Client: The target is a bacterial DUF4258 domain-containing protein, or possibly one domain of it. The site is a patch of loops and neighbouring strands, and the binder is a nanobody.

Target: MFDINKLNSDLWLALDNNKDFFKQELYRELCEEHILYGIQVKELARREDRDDVLFLLLDSSNRYAVVHLTWTGKEEKNSYFPATRLYSNFTDVINANNY

Starting nanobody: QVQLQESGGGLVQAGGSLRLSCAASGNISRIYRMGWYRQAPGKERELVASILSSGYTNYADSVKGRFTISRDNAKNTVYLQMNSLKPEDTAVYYCAANKEIFEGSGGPIAMSKRYWGQGTQVTVSS

Predicted complex (target, then binder):
Amino acid sequence: MFDINKLNSDLWLALDNNKDFFKQELYRELCEEHILYGIQVKELARREDRDDVLFLLLDSSNRYAVVHLTWTGKEEKNSYFPATRLYSNFTDVINANNY
Amino acid sequence: QVQLQESGGGLVQAGGSLRLSCAASGNISRIYRMGWYRQAPGKERELVASILSSGYTNYADSVKGRFTISRDNAKNTVYLQMNSLKPEDTAVYYCAANKEIFEGSGGPIAMSKRYWGQGTQVTVSS
Repeated sequence: MFDINKLNSDLWLALDNNKDFFKQELYRELCEEHILYGIQVKELARREDRDDVLFLLLDSSNRYAVVHLTWTGKEEKNSYFPATRLYSNFTDVINANNY
Repeated sequence: QVQLQESGGGLVQAGGSLRLSCAASGNISRIYRMGWYRQAPGKERELVASILSSGYTNYADSVKGRFTISRDNAKNTVYLQMNSLKPEDTAVYYCAANKEIFEGSGGPIAMSKRYWGQGTQVTVSS
């Protein structure tokens, strides 16, 4: 389960679950062929030292995504972008992203 | 490679029903989404319905309440039940499958590779 207190506070800042700011930028960047296309997400946290945002996937998989947003404000032509790492549980997010 | 075999298209009167099937074969590991797209003459291909391996579904607004997507995971087959058909539903219907792959020089970047079927014609007469 997501717990901001288990993330390194020098790196990660919790996001307001009632706002859609990072989620809306993600949706603007997704082309139809992107791994996250058609999947609803919930924004959880962002990383201050780079443009990474942590999302929960709302597709019943209980997976997390760390997405490197490009901030182009428009659909990416190459489905590699925004670069996305998927994790099966929150412990795997911690193990890979607290450094 | 992934092979997609569509069936079930044809000619039907308005108000009628058809059921499309699409069987996936070949290297089908990590297919996480299957779906149906359609393309009418002179129009761009559009999403009709999709279903995730988890069972989560998505529909175009124009077909909600009339079309139902389902899958049989044991057979790697997806179905589109099309009820209350209208002449506007006339199109070539394409099955698509999305496979999770990992690329990139610095680690496991998750990406999608999409495969297409050959298409099946659906014609709805008034």

Consultant: Every structure and outcome here comes from computational prediction, with no laboratory measurement behind it. Residues are numbered sequentially along each chain, not by an antibody scheme.

Client: Binder L52 in CDR2 rests against target D59, while E100 in CDR3 touches target I35 and forms a salt bridge with R63. What would you anticipate from L52->I/E100->D?

Consultant: A steep predicted decline, with no reliable binding pose, so the starting design remains the current lead. The shorter aspartate may fail to reach target R63, but either mutation could be responsible.

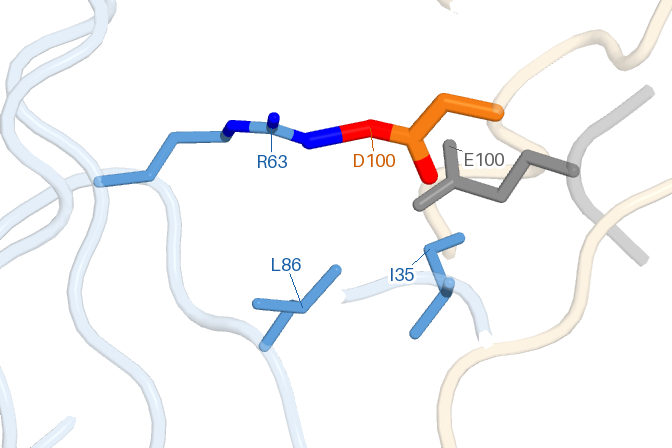
E100->D near target I35, R63 and L86, with the old side chain gray, the new one orange and target residues blue. Throughout, dashed lines are the polar contacts of just the one model drawn; the text follows the consensus of the predictions, so the two can differ.

Client: Binder G104 in CDR3 has no lasting contact with the target. Would G104->I be a step backward?

Consultant: No, the prediction is more like standing still, and glycine stays. Binder E103 now touches target Y80, but the isoleucine finds no steady partner, which may be why it matters little.

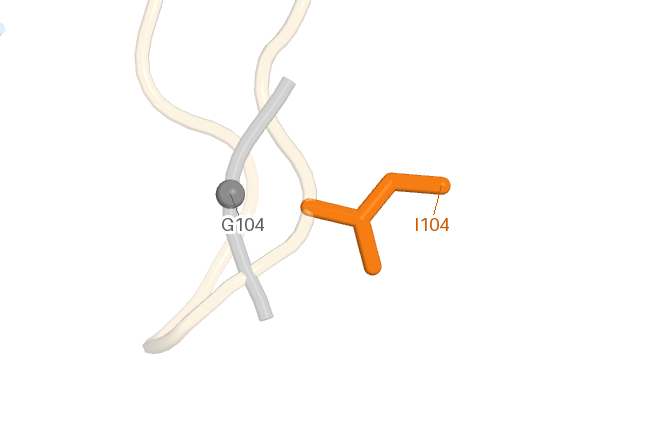
G104->I, with the old binder laid onto the new pose and no target residue near enough to draw.

Client: Binder L52 touches target D59, and S112 in CDR3 lies against target I35. Any binding benefit from L52->A/S112->E?

Consultant: None. It's a major predicted liability and is dropped. The variant has no dependable pose. Glutamate may be repelled by nearby target E33, or alanine may give up useful packing.

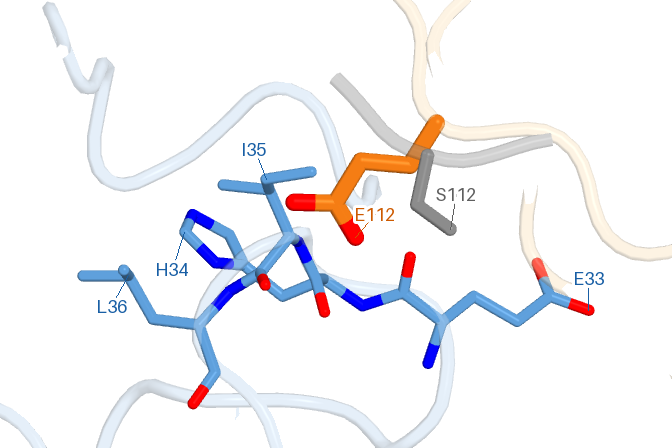
S112->E laid onto the earlier pose, beside target E33, H34, I35 and L36.

Client: Binder Y56 in CDR2 only grazes target L58 and D59. What would you expect from Y56->W?

Consultant: A predicted improvement, making this the current lead. The larger ring merely brushes target Q40, so the contacts don't explain the gain.

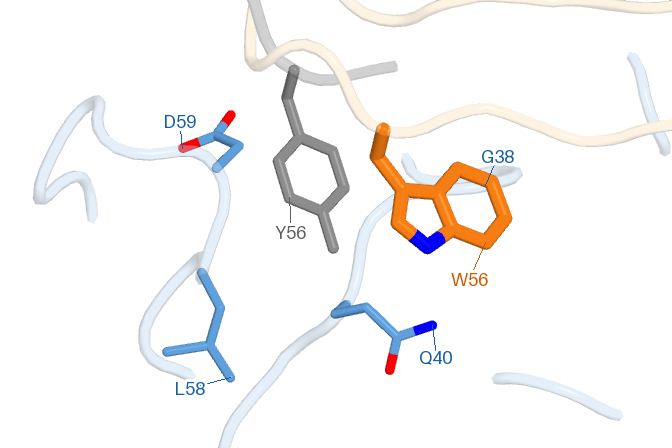
Y56->W with target G38, Q40, L58 and D59.

Client: Binder G106 in CDR3 has no steady partner on the target. Would G106->S set us back?

Consultant: No, it's a computed step forward, and we keep it. Serine has no steady partner either, but binder R33 gains a salt bridge to target E32, and the backbone of binder G107 hydrogen-bonds to target R85. Replacing a flexible glycine may help settle the loop.

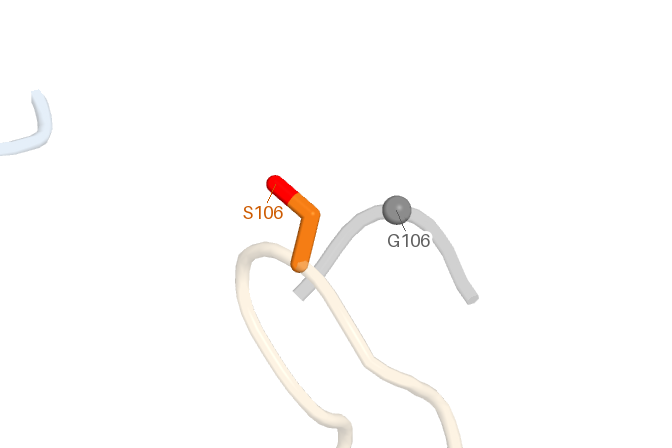
G106->S, with no target residue near enough to draw.

Client: Binder G107 now has that bond to target R85, and R114 in CDR3 forms salt bridges with target E32 and E33. Anything to gain from G107->E/R114->H?

Consultant: No, predicted binding is far worse, so the current lead stands. Glutamate keeps the backbone bond and adds a salt bridge to target R85. Histidine only leans on target E33, and binder R33 also loses its bridge to E32. Losing charge pairing at this acidic loop probably outweighs the new bridge.

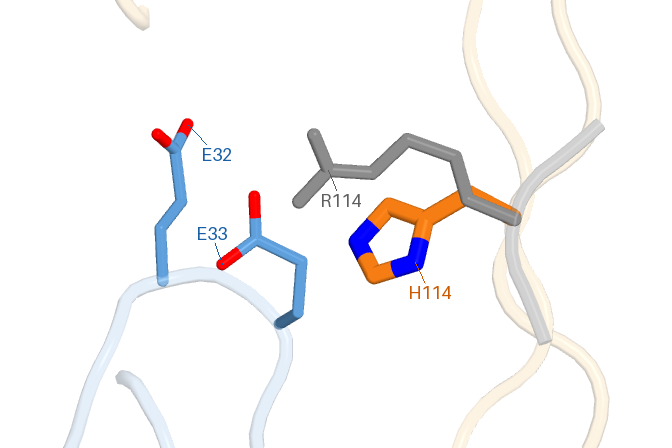
R114->H beside target E32 and E33.

Client: Binder Y32 in CDR1 sits against target I35. In CDR3, G107 bonds to target R85 and M111 touches target Y80. How would Y32->I/G107->R/M111->L fare?

Consultant: Better, by prediction, and all three carry forward. Isoleucine hardly reaches target I35, while leucine keeps the Y80 contact. Arginine retains the backbone bond, lies along target R85, and hydrogen-bonds to N97 and the A96 backbone. Those additions may offset its closeness to positively charged target R50 and R85, though no single mutation can take the credit.

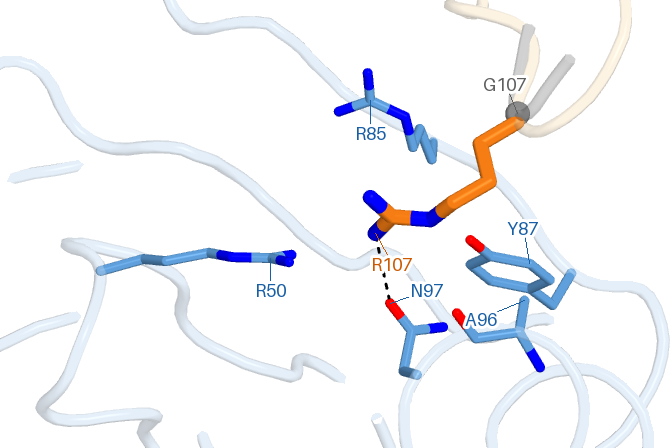
G107->R among target R50, R85, Y87, A96 and N97.

Client: Binder A110 in CDR3 nestles against target I35 and L86, with a backbone-to-backbone hydrogen bond to T84. Would A110->G be a step backward?

Consultant: Yes, predicted binding worsens sharply, and alanine stays. No convincing pose emerges. Its methyl group probably fills a small hydrophobic space, and glycine may also loosen the backbone that pairs with the target strand.

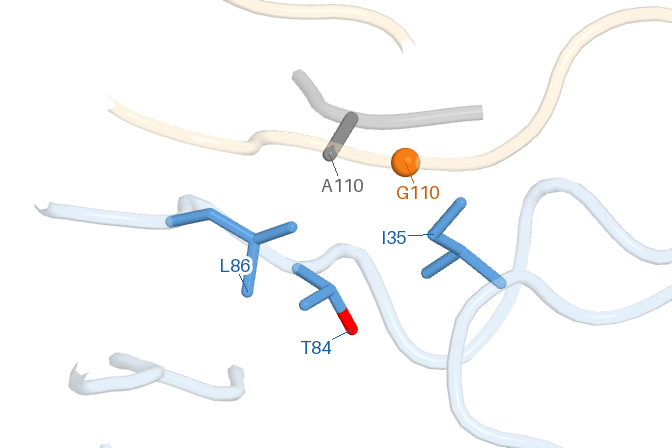
A110->G laid onto the earlier pose, with target I35, T84 and L86.

Client: Binder L52 now touches target G38, E100 meets target I35 and R63, and I109 in CDR3 lies against target Y80 and R85. Any benefit from L52->F/E100->D/I109->S?

Consultant: None. It's a severe computed loss and is set aside. The binder can't be placed with confidence. A shorter acid, lost hydrophobic packing or crowding by phenylalanine could each contribute.

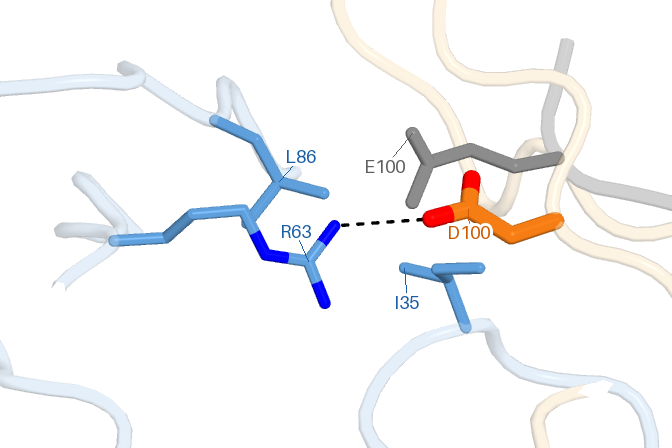
E100->D with target I35, R63 and L86.

Client: With binder I109 on target Y80 and R85, and binder S112 on target I35, what would you anticipate from I109->F/S112->N?

Consultant: A large predicted decline, so neither is kept. Phenylalanine contacts target A83 and R85 but leaves Y80. Asparagine touches target E33 and I35 and bonds to the E33 backbone, while binder R107 loses its bond to target N97. The bulkier side chains may shift CDR3 unfavorably.

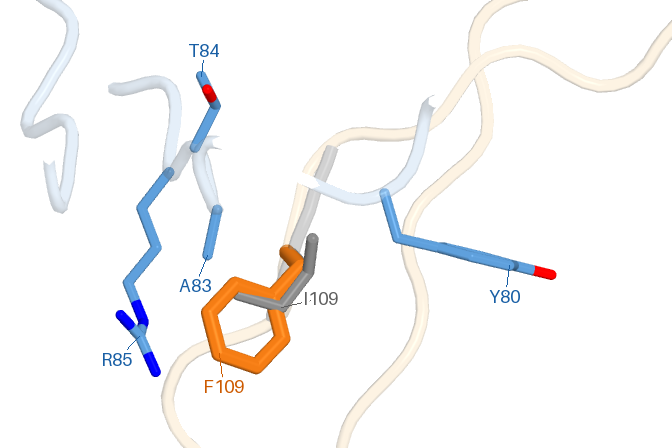
I109->F beside target Y80, A83, T84 and R85.

Client: Binder L52 touches target G38, and R114 pairs with target E32 and E33. Would L52->I/R114->N cost us ground?

Consultant: Yes, a great deal in the prediction, so the current lead holds. There is no trustworthy pose. Short, neutral asparagine cannot make arginine's salt bridges, a plausible cause, although L52->I may contribute.

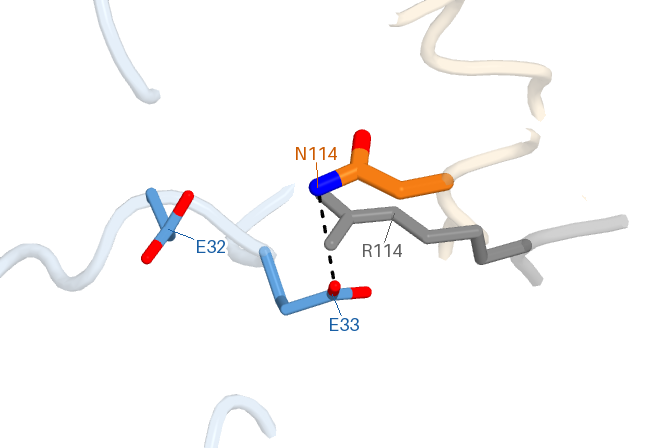
R114->N beside target E32 and E33.

Client: Any benefit from I109->H alone, where the binder's isoleucine meets target Y80 and R85?

Consultant: None. It's a large predicted liability, and isoleucine stays. Histidine touches and hydrogen-bonds to both residues, but binder A110 loses target I35 and binder R107 loses target N97. This spot seems to suit a branched, nonpolar side chain, and extra hydrogen bonds may not repay disturbing its neighbours.

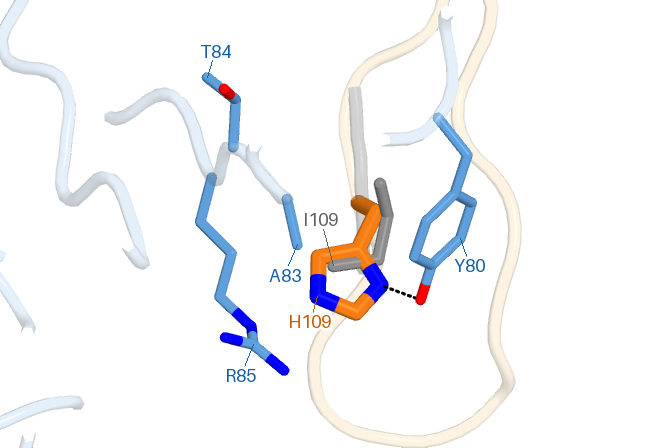
I109->H with target Y80, A83, T84 and R85.

Client: Binder F102 in CDR3 just brushes target L86. What would you expect from F102->M?

Consultant: Essentially no predicted change, so phenylalanine remains. Methionine touches target L86 just as lightly, suggesting a peripheral position.

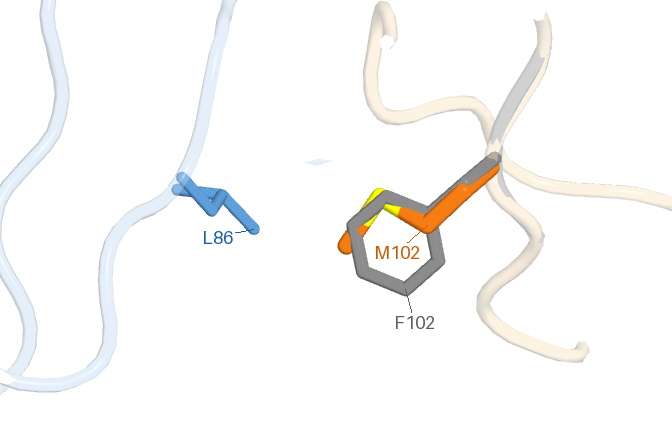
F102->M near target L86.

Client: Binder L52 rests on target G38, and S112 on target I35. Would L52->N/S112->T be a step backward?

Consultant: No, a predicted step forward, and it becomes the current lead. Asparagine hydrogen-bonds to the backbone of target G38. Threonine keeps target I35 and bonds to the E33 backbone. Binder R33 regains packing against target Y37, although binder R114 loses its salt bridge to E33. Small polar groups may suit these exposed backbones, but the two mutations' effects can't be separated.

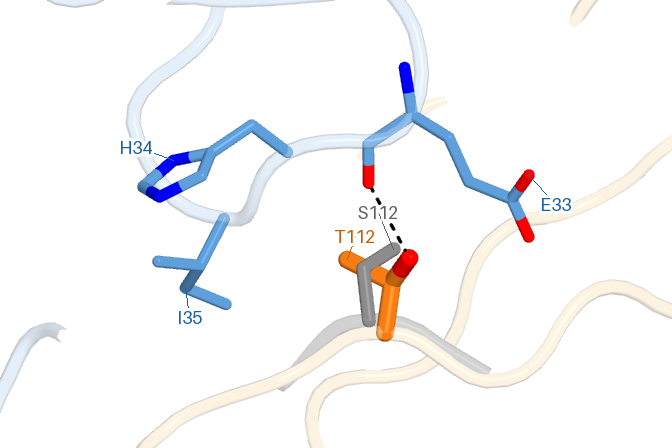
S112->T beside target E33, H34 and I35.

Client: Binder W56 now lies against target Y37 and G38, while R114 bridges to target E32 and touches E33. Anything to gain from W56->Y/R114->L?

Consultant: No, computed binding falls steeply, and we keep neither. No credible pose appears. Leucine cannot pair with an acid, and tyrosine undoes an earlier gain, so both may hurt.

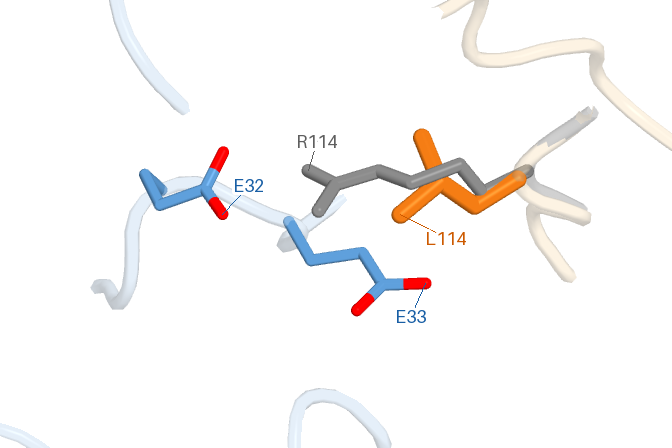
R114->L laid onto the earlier pose, near target E32 and E33.

Client: Binder R107 lies along target R85, bonding to it through the backbone, close to positive target R50. Binder L111 touches target Y80. How would R107->D/L111->F fare?

Consultant: A predicted decline, leaving the current lead in place. Aspartate keeps the backbone bond, forms a salt bridge with target R85 and hydrogen-bonds to Y87. But phenylalanine leaves target Y80 and only grazes I35, which binder A110 no longer touches. Lost packing may outweigh the better charge match.

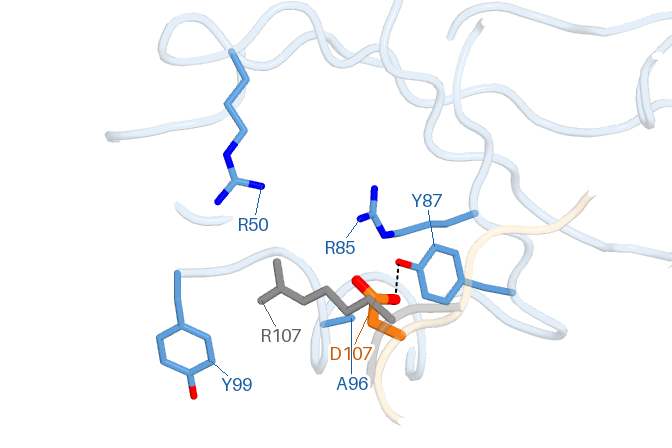
R107->D among target R50, R85, Y87, A96 and Y99.

Client: Binder R33 in CDR1 hydrogen-bonds to the backbones of target E32, H34 and Y37, and rests against that tyrosine. Would R33->Q set us back?

Consultant: Yes, predicted binding is far worse, so arginine stays. The variant finds no reliable pose. Glutamine probably lacks the reach and the spread of hydrogen-bond donors to span that loop.

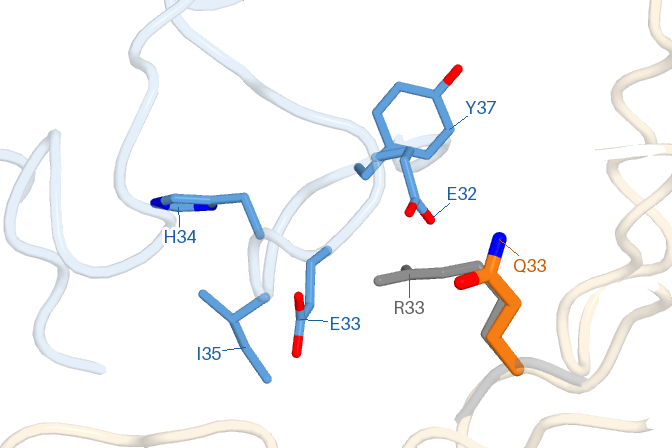
R33->Q laid onto the earlier pose, with target E32, E33, H34, I35 and Y37.

Client: Binder R33 holds that same loop, R107 meets target R85, and R114 meets target E32 and E33. Any benefit from R33->Q/R107->K/R114->T?

Consultant: None. It's a heavy predicted loss and isn't kept. The binder's placement is uncertain. R33->Q alone could explain this, so we learn little about the other two mutations.

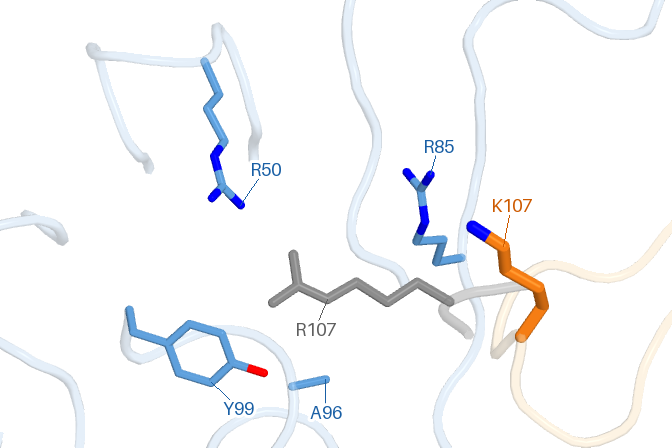
R107->K laid onto the earlier pose, near target R50, R85, A96 and Y99.

Client: Which design comes out best overall?

Consultant: The one carrying Y32->I/L52->N/Y56->W/G106->S/G107->R/M111->L/S112->T. It is predicted to bind far better than the start, with a confidently modelled interface.

Its sequence: QVQLQESGGGLVQAGGSLRLSCAASGNISRIIRMGWYRQAPGKERELVASINSSGWTNYADSVKGRFTISRDNAKNTVYLQMNSLKPEDTAVYYCAANKEIFEGSSRPIALTKRYWGQGTQVTVSS

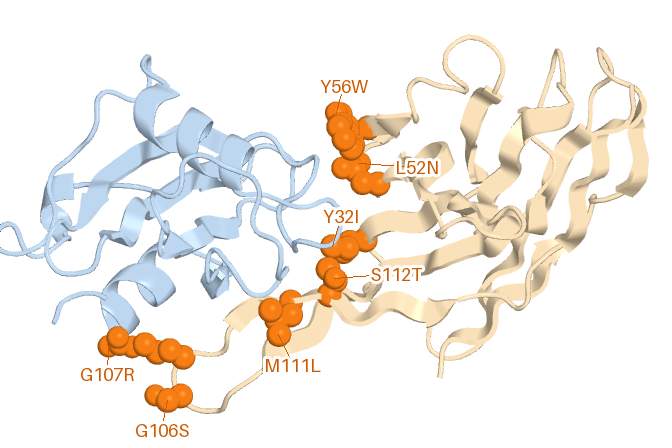
The whole final complex, with the target pale blue, the binder pale orange and side chains that differ from the start as orange spheres.

Client: So what does this target want from a binder?

Consultant: At the target's acidic loop around E32, the predictions favor arginines: binder R33 for backbone hydrogen bonds, and R114 for charge pairing, though R114 only ever changes alongside other mutations. The binder's framework Y37 also bonds to target E32, and binder E100 pairs with target R63.

Across target I35, Y80, R85 and L86, they favor aliphatic CDR3 side chains: I109, A110 and L111, with the alanine's backbone bonded to target T84. Binder W56 and S106 each bring a predicted gain as single mutations. Binder N52 and T112, which bond to target backbone, are supported only in combination, as is R107.

The predictions argue against replacing binder R33 or R114, trimming A110 to glycine, or putting a ring or polar group at binder position 109. Variants that shorten binder E100 or put an acid at 107 or 112 also lose, though never with those mutations isolated. Here, a new salt bridge or hydrogen bond appears to be a poor trade for disturbing CDR3's close packing.